The surface that this minibinder covered on a bacterial peroxidase was mostly helical and largely nonpolar: a stretch of alanines, branched side chains and aromatic rings, with a few charged residues and the target's N-terminus alongside. All structures and outcomes here came from a structure prediction model, not from measurement, and real binding may differ.

Target sequence: MLKDAASAPLAAPELALIRYSQDLTRDPAGSSGTRVEALRASGFDDAAILAATEITAYFNFVNRIAHGLGVELEGDPS

Starting binder, 77 residues: KKSLVELYEIHLEKIYEIIKSAAGDNEEIEEELEEAYEKVTEKLKELEEEGDWDEEELQEALEEFAIEALKIIAKGS

Predicted complex (target, then binder):
């Protein structure tokens, strides 16, 4: 997860994208339109919003695969 | 365990391509992206060579790259 977002000083645009990613990760069924509009209000264009969304989705996709394969690879409890 | 590191490497490349496409006309952002990508791939190679990594270490490496990628996107916007 994006657990270290608040551990260092971040500029406001960086924090906005990281919070967006955390919210999407924790609650993917949430109000996606509202989250996107908040990013637009912060000054991001659609290309940046799409990239942030894709990065978040790929991170979660890979983690789900890794968790499943990690359990299967270690699924023979020793 | 090697197959899991290989999976991460494949998908790191996909993430890199997404960000590069989003930032393709900004040389400074591309340079920062390349540096972040090289750091995470070196970390994954080190973990693979050591052979004693766990799933959390792989997730942390990918998470670090994702955080840096989001910061880079924020700068380029």
């Amino acid at each position: 997860m994006l657990k270290d977002a608040a551990s260092a000083p971040l500029a406001a645009p960086e924090l906005a994208l990281i919070r967006y990613s955390q919210d999407l990760t924790r609650d993917p069924a949430g109000s996606s339109g509202t989250r996107v509009e908040a990013l637009r209000a912060s000054g991001f264009d659609d290309a940046a919003i799409l990239a942030a969304t894709e990065i978040t989705a790929y991170f979660n996709f890979v983690n789900r695969i890794a968790h499943g394969l990690g359990v299967e690879l270690e699924g023979d409890p020793s | 365990k090697k197959s899991l590191v290989e999976l991460y490497e494949i998908h790191l490349e996909k993430i890199y391509e997404i960000i590069k496409s989003a930032a393709g006309d900004n040389e400074e952002i591309e340079e920062e992206l390349e540096e972040a990508y090289e750091k995470v791939t070196e970390k994954l190679k080190e973990l693979e060579e050591e052979g004693d990594w766990d799933e959390e270490e792989l997730q942390e490496a990918l998470e670090e790259f994702a955080i840096e990628a989001l910061k880079i996107i924020a700068k380029g916007s």

The binder's first helix laid L4, L7, Y8, H11, I15 and I18 along the target's stretch from A51 to L69. Its third helix surrounded target F59 with L62, E63 and A66, then carried L70, I73 and A74 toward target P13, E14 and L17.

## Design 1: H11->N

H11->N, in the first helix, left predicted affinity about the same. Histidine had rested against target F61 and V62. The smaller asparagine kept V62 and exchanged F61 for a hydrogen bond to target Y58, plausibly an even trade. The starting binder remained the best design so far.

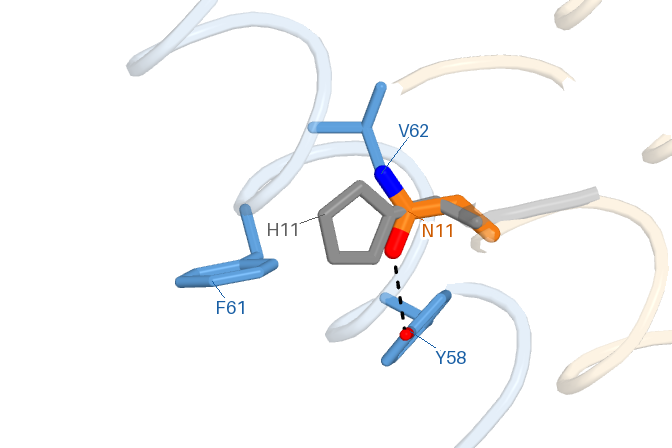
H11->N with target Y58, F61 and V62, showing the old side chain in gray, the new one in orange and target residues in blue. Each close-up shows one of several predicted models, with close polar atoms joined by dashes; a bond that most other predictions lack is treated as absent in the text.

## Design 2: L7->F, H11->N, E17->D

The first-helix mutations L7->F, H11->N and E17->D were predicted to be tolerated, without a gain. Phenylalanine kept leucine's contact with target I65 and also reached V62, while asparagine again bonded to target Y58. Binder position 17 had no lasting contact with either acid in place. The mutations were not kept.

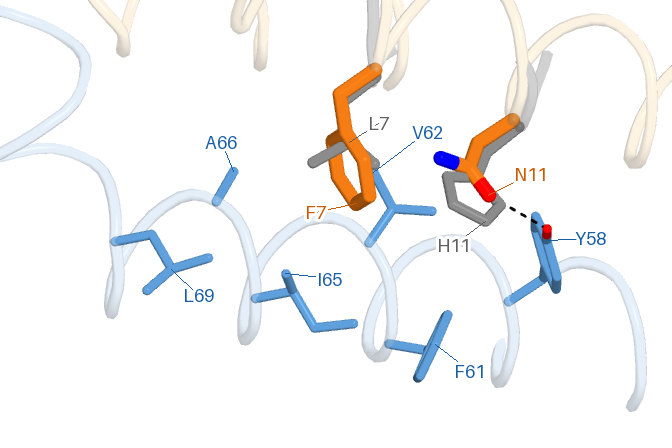
H11->N and L7->F beside target Y58, F61, V62, I65, A66 and L69.

## Design 3: I19->M, A74->M, S77->L

With I19->M, A74->M and S77->L, predicted affinity fell sharply. Originally, binder I19 had met target I55, A74 had met target P13 and E14, and the terminal S77 had met target F44. The mutant could not be placed reliably. Crowding by longer side chains was one possible cause, but no single mutation could be blamed.

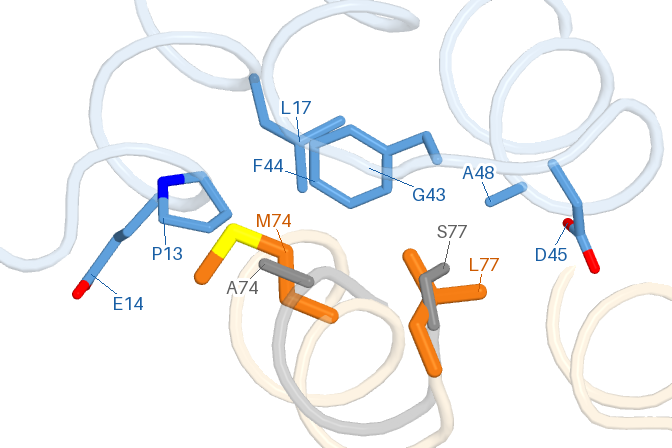
A74->M and S77->L near target P13, E14, L17 and F44.

## Design 4: I18->K

Computed binding held steady with I18->K. This first-helix isoleucine had touched target A51, E54 and Y58, whereas lysine engaged only E54, through a salt bridge. Binder K14 also lost target Y58. The charge pair may have just repaid the lost nonpolar contact, and isoleucine stayed.

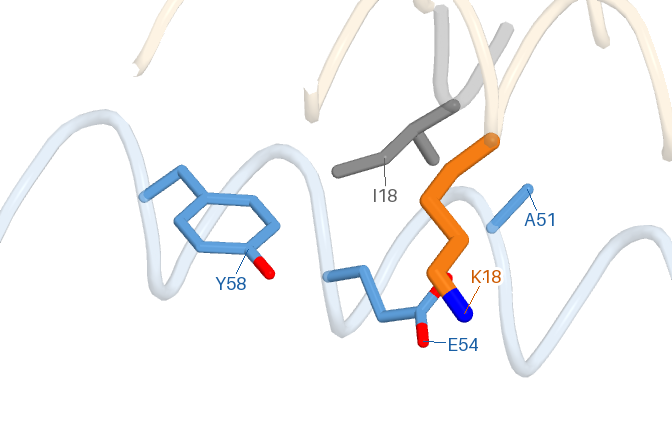
I18->K with target A51, E54 and Y58.

## Design 5: L70->M

L70->M, in the third helix, made little difference to predicted affinity. Methionine sat among the same target residues as leucine: L17, I18, A52 and I55. Contacts elsewhere were both gained and lost. This hydrophobic patch seemed to accept a flexible side chain of similar volume, but the mutation was not carried forward.

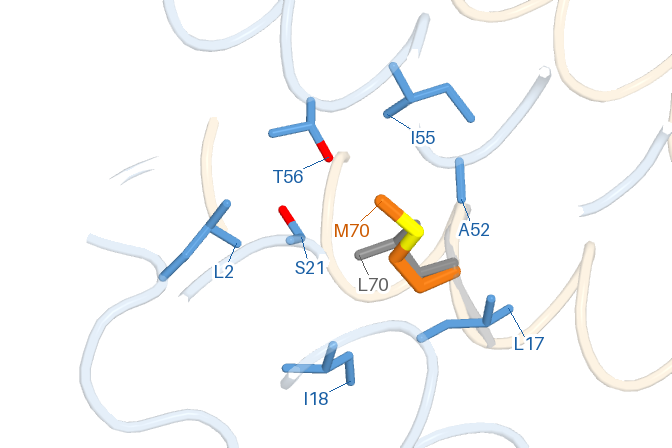
L70->M among target L17, I18, A52 and I55.

## Design 6: Y8->S

Y8->S was predicted to be tolerated. Tyrosine had reached from the first helix to target V62 and A66, while serine only grazed V62. Either the ring contributed little, or new contacts compensated, including a hydrogen bond from binder E63 to the backbone of target M1. The starting binder was still the best design so far.

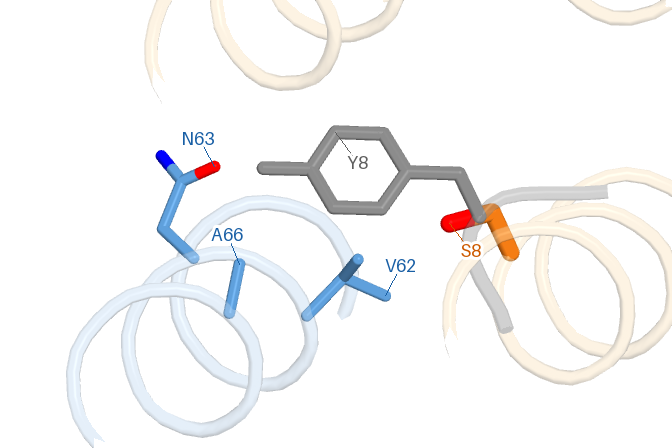
Y8->S facing target V62, N63 and A66.

## Design 7: H11->Y, K71->Q, I73->A

Together, H11->Y, K71->Q and I73->A were predicted to impair binding. Binder H11 had contacted target F61 and V62, K71 had lain against target E14, and I73 had spanned target L17, A48 and A51. No dependable arrangement emerged for the mutant. Added bulk, lost charge or lost hydrophobic surface could each have contributed.

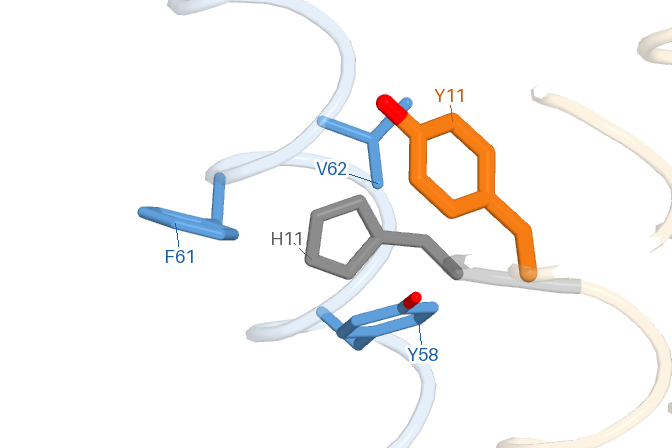
H11->Y next to target Y58, F61 and V62.

## Design 8: I19->Y

Predicted affinity decreased with I19->Y alone. Isoleucine had leaned on target I55 from the first helix, and with tyrosine the binder's placement became uncertain. There were no new contacts to inspect, but a large ring may have been too much for this space.

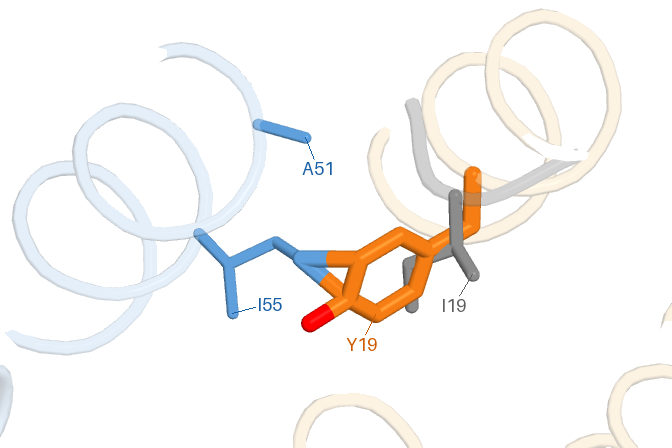
I19->Y near target A51 and I55.

## Design 9: H11->N, A22->F, E55->V

Computed binding went up with H11->N, A22->F and E55->V, and this became the best design so far. Asparagine bonded to the backbone of target Y58. Where binder A22 had only brushed target A51, phenylalanine covered target A47 and A48, whose small side chains can leave room for a ring.

Early in the third helix, valine kept glutamate's contact with target A66, added G70 and E74, and formed a backbone hydrogen bond to E74. Removing a negative charge near that target glutamate may have helped. Binder Q59 also bonded to target H67. Since H11->N alone had been neutral, the gain probably involved one or both of the other mutations.

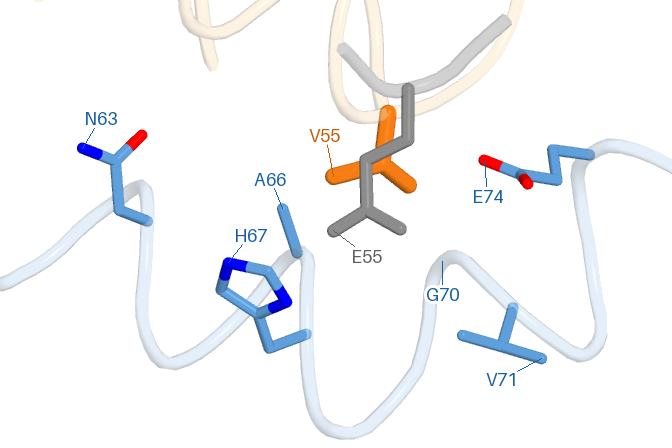
E55->V with target N63, A66, H67, G70, V71 and E74.

## Design 10: L7->I

On this new background, L7->I left computed binding essentially unchanged and was not kept. Leucine had touched target V62 and I65, but isoleucine, which branches closer to the backbone, reached only I65. As with phenylalanine earlier, the exact nonpolar shape seemed to matter little.

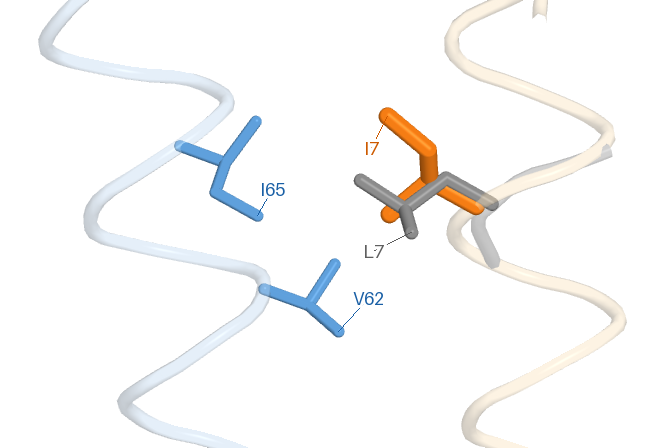
L7->I beside target V62 and I65.

## Design 11: N11->F, I18->F, L70->F

The combination of N11->F, I18->F and L70->F was predicted to be damaging. Binder F11 lay against target F61, V62 and I65 but gave up the hydrogen bond to Y58. Binder F18 kept target A51 and E54 while losing I55 and Y58, and F70 exchanged target I18 for S21. A looser hold around target Y58 was a plausible cause, though the rings' separate effects were unresolved.

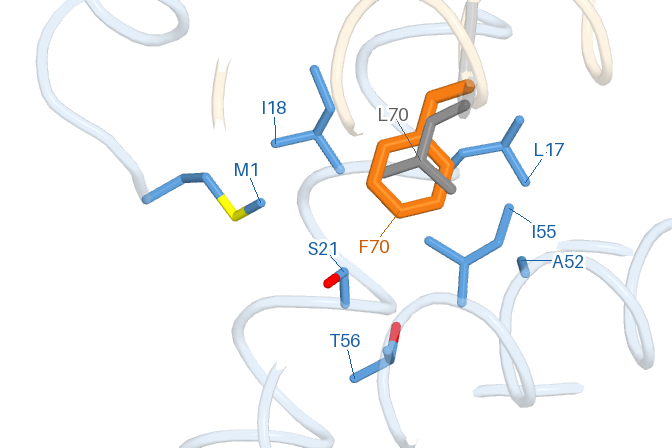
L70->F among target L17, I18, S21, A52 and I55.

## Design 12: A74->N

A74->N, near the end of the third helix, made predicted affinity fall. Alanine had nestled against target P13, E14 and F44. Asparagine instead bonded to the backbone of target G43 and D45 and touched F44 and A48. The binder shifted, and its distant L4 and L7 lost contacts with target A66, V62 and I65. Accommodating the larger polar group apparently cost more than its hydrogen bonds returned.

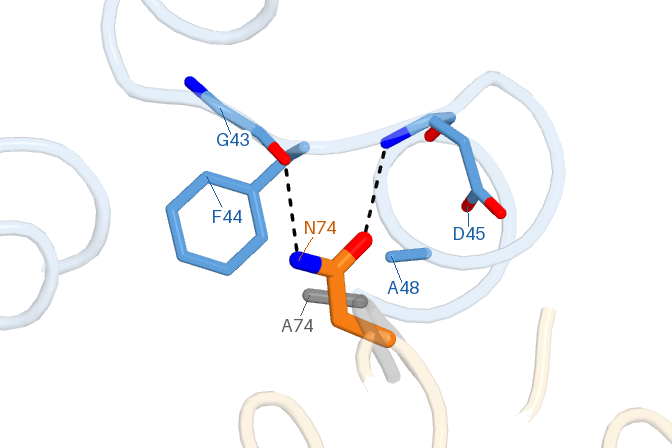
A74->N with target G43, F44, D45 and A48, the old binder overlaid on the new pose.

## Design 13: K1->T

K1->T was predicted to improve binding and joined the best design so far. The binder's N-terminal lysine had made only glancing contact with target L73 and D76, and threonine made no consistent contact at all. The contacts did not explain the gain.

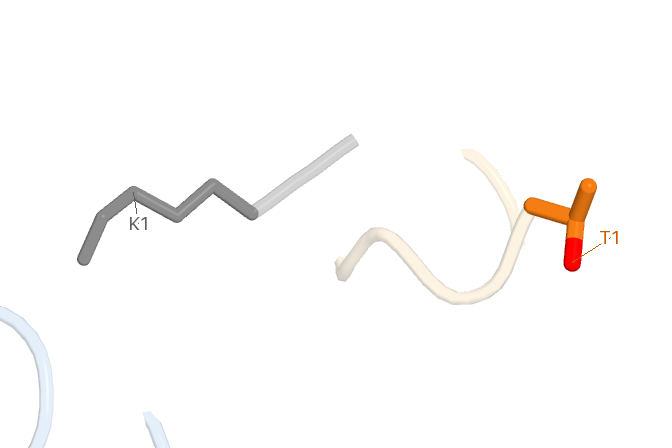
K1->T, with the old binder overlaid on the new pose and no target residue near enough to draw.

## Design 14: A74->L

Computed binding went down steeply with A74->L. Alanine had fitted against target P13 and E14, but the leucine variant had no trustworthy bound structure. Polar and nonpolar replacements had now both fared poorly, suggesting that size was the problem.

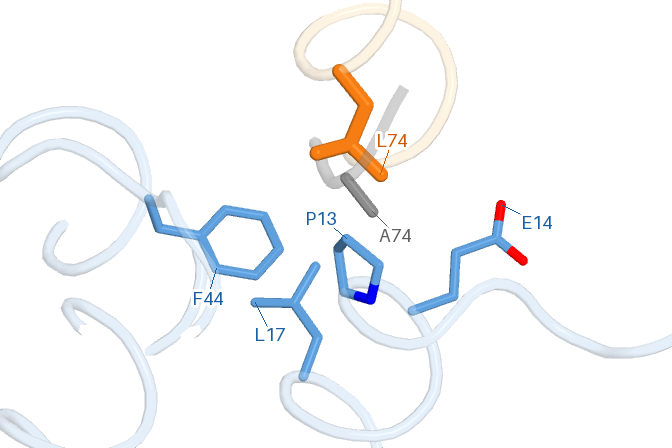
A74->L near target P13, E14, L17 and F44.

## Design 15: E56->Y, L70->F, A74->V

The third-helix mutations E56->Y, L70->F and A74->V brought a large decrease in predicted affinity. Tyrosine reached target H67, where glutamate had lacked a regular partner. Phenylalanine added target S21 to leucine's contacts, and valine added target F44 to alanine's. These added contacts did not account for the loss. Overfilling at binder positions 70 or 74 would fit the earlier designs, but neither was isolated here.

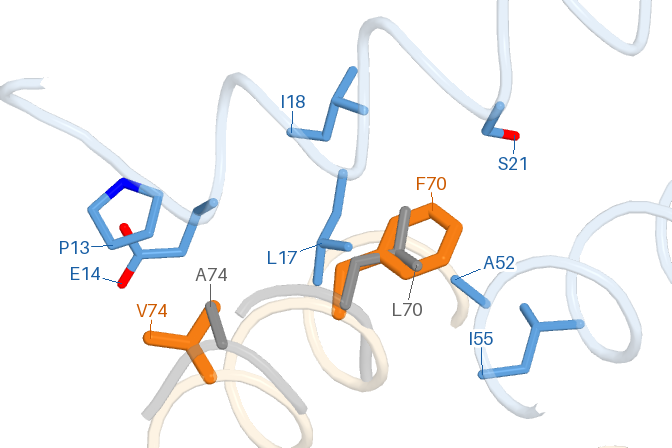
L70->F and A74->V with target P13, E14, L17, I18, S21, A52 and I55.

## Design 16: I19->T

Predicted affinity rose with I19->T, giving a new best design so far. Threonine only skimmed target I55, which isoleucine had pressed against, and neighboring binder I18 picked up that contact. Farther away, binder loop residue W53 gained target L73 and E74. A smaller side chain may have let the binder settle more closely, consistent with the losses seen with tyrosine and, in combination, methionine.

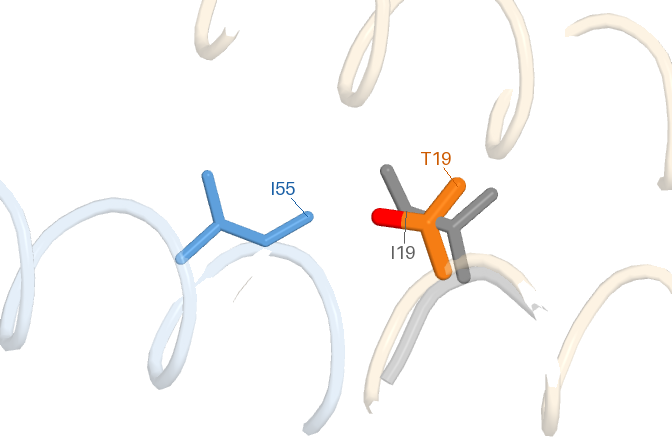
I19->T beside target I55.

## Design 17: L7->E, Q59->W, E63->A

L7->E, Q59->W and E63->A were jointly predicted to impair binding. Glutamate made only faint contact with the nonpolar target V62 and I65 that leucine had covered. Tryptophan touched target F59 and N63 but lost glutamine's hydrogen bond to H67. Alanine kept target F59, yet could not replace glutamate's bonds to the backbone of target M1 and L2. Binder V55 also lost its bond to target E74. Any of these losses could have mattered, and the mutations were dropped.

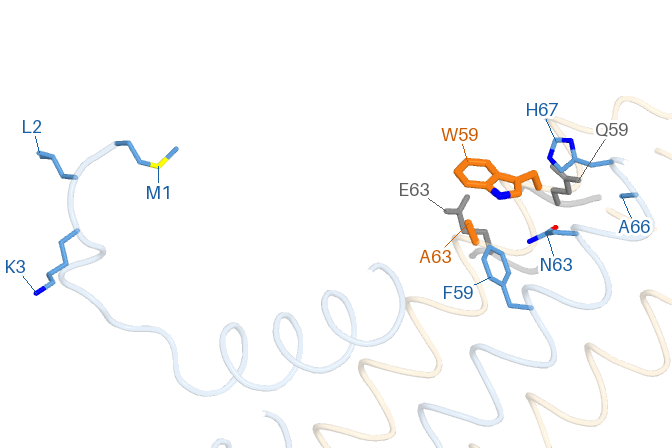
Q59->W and E63->A with target M1, L2, F59, N63 and H67.

## The resulting binder

Design 16 was the best overall, carrying K1->T, H11->N, I19->T, A22->F and E55->V. Its predicted binding was far better than that of the start, and its interface was modelled with confidence.

Final sequence: TKSLVELYEINLEKIYEITKSFAGDNEEIEEELEEAYEKVTEKLKELEEEGDWDVEELQEALEEFAIEALKIIAKGS

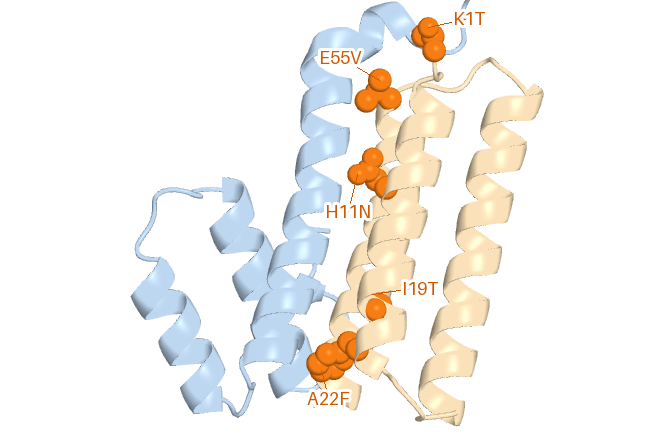
The final complex, with the target in pale blue, the binder in pale orange and side chains that differ from the start as orange spheres.

## What this target wanted

The predictions favored a nonpolar core of moderate bulk: binder I15 and I18 against target I55 and Y58, L62 against target F59, and L70 and I73 over the patch around target L17, A52 and I55. Methionine served about as well at binder position 70, as did a salt-bridging lysine at 18, and positions 7 and 8 allowed some variety.

Around that core, the favored design combined F22 over target A47 and A48 with V55 beside target G70 and E74, and W53 on the target's C-terminal stretch. It retained polar side chains at binder Q59 and E63 for hydrogen bonds to target H67 and the N-terminal backbone.

The clearest preferences were for small residues: alanine at binder position 74 and threonine at 19. Threonine was also favored at position 1, for no evident reason. The predictions argued against enlarging 74 or placing a ring at 19 and, less certainly because they appeared only in combinations, against phenylalanine at 70 and removing the hydrogen bonds at 59 and 63.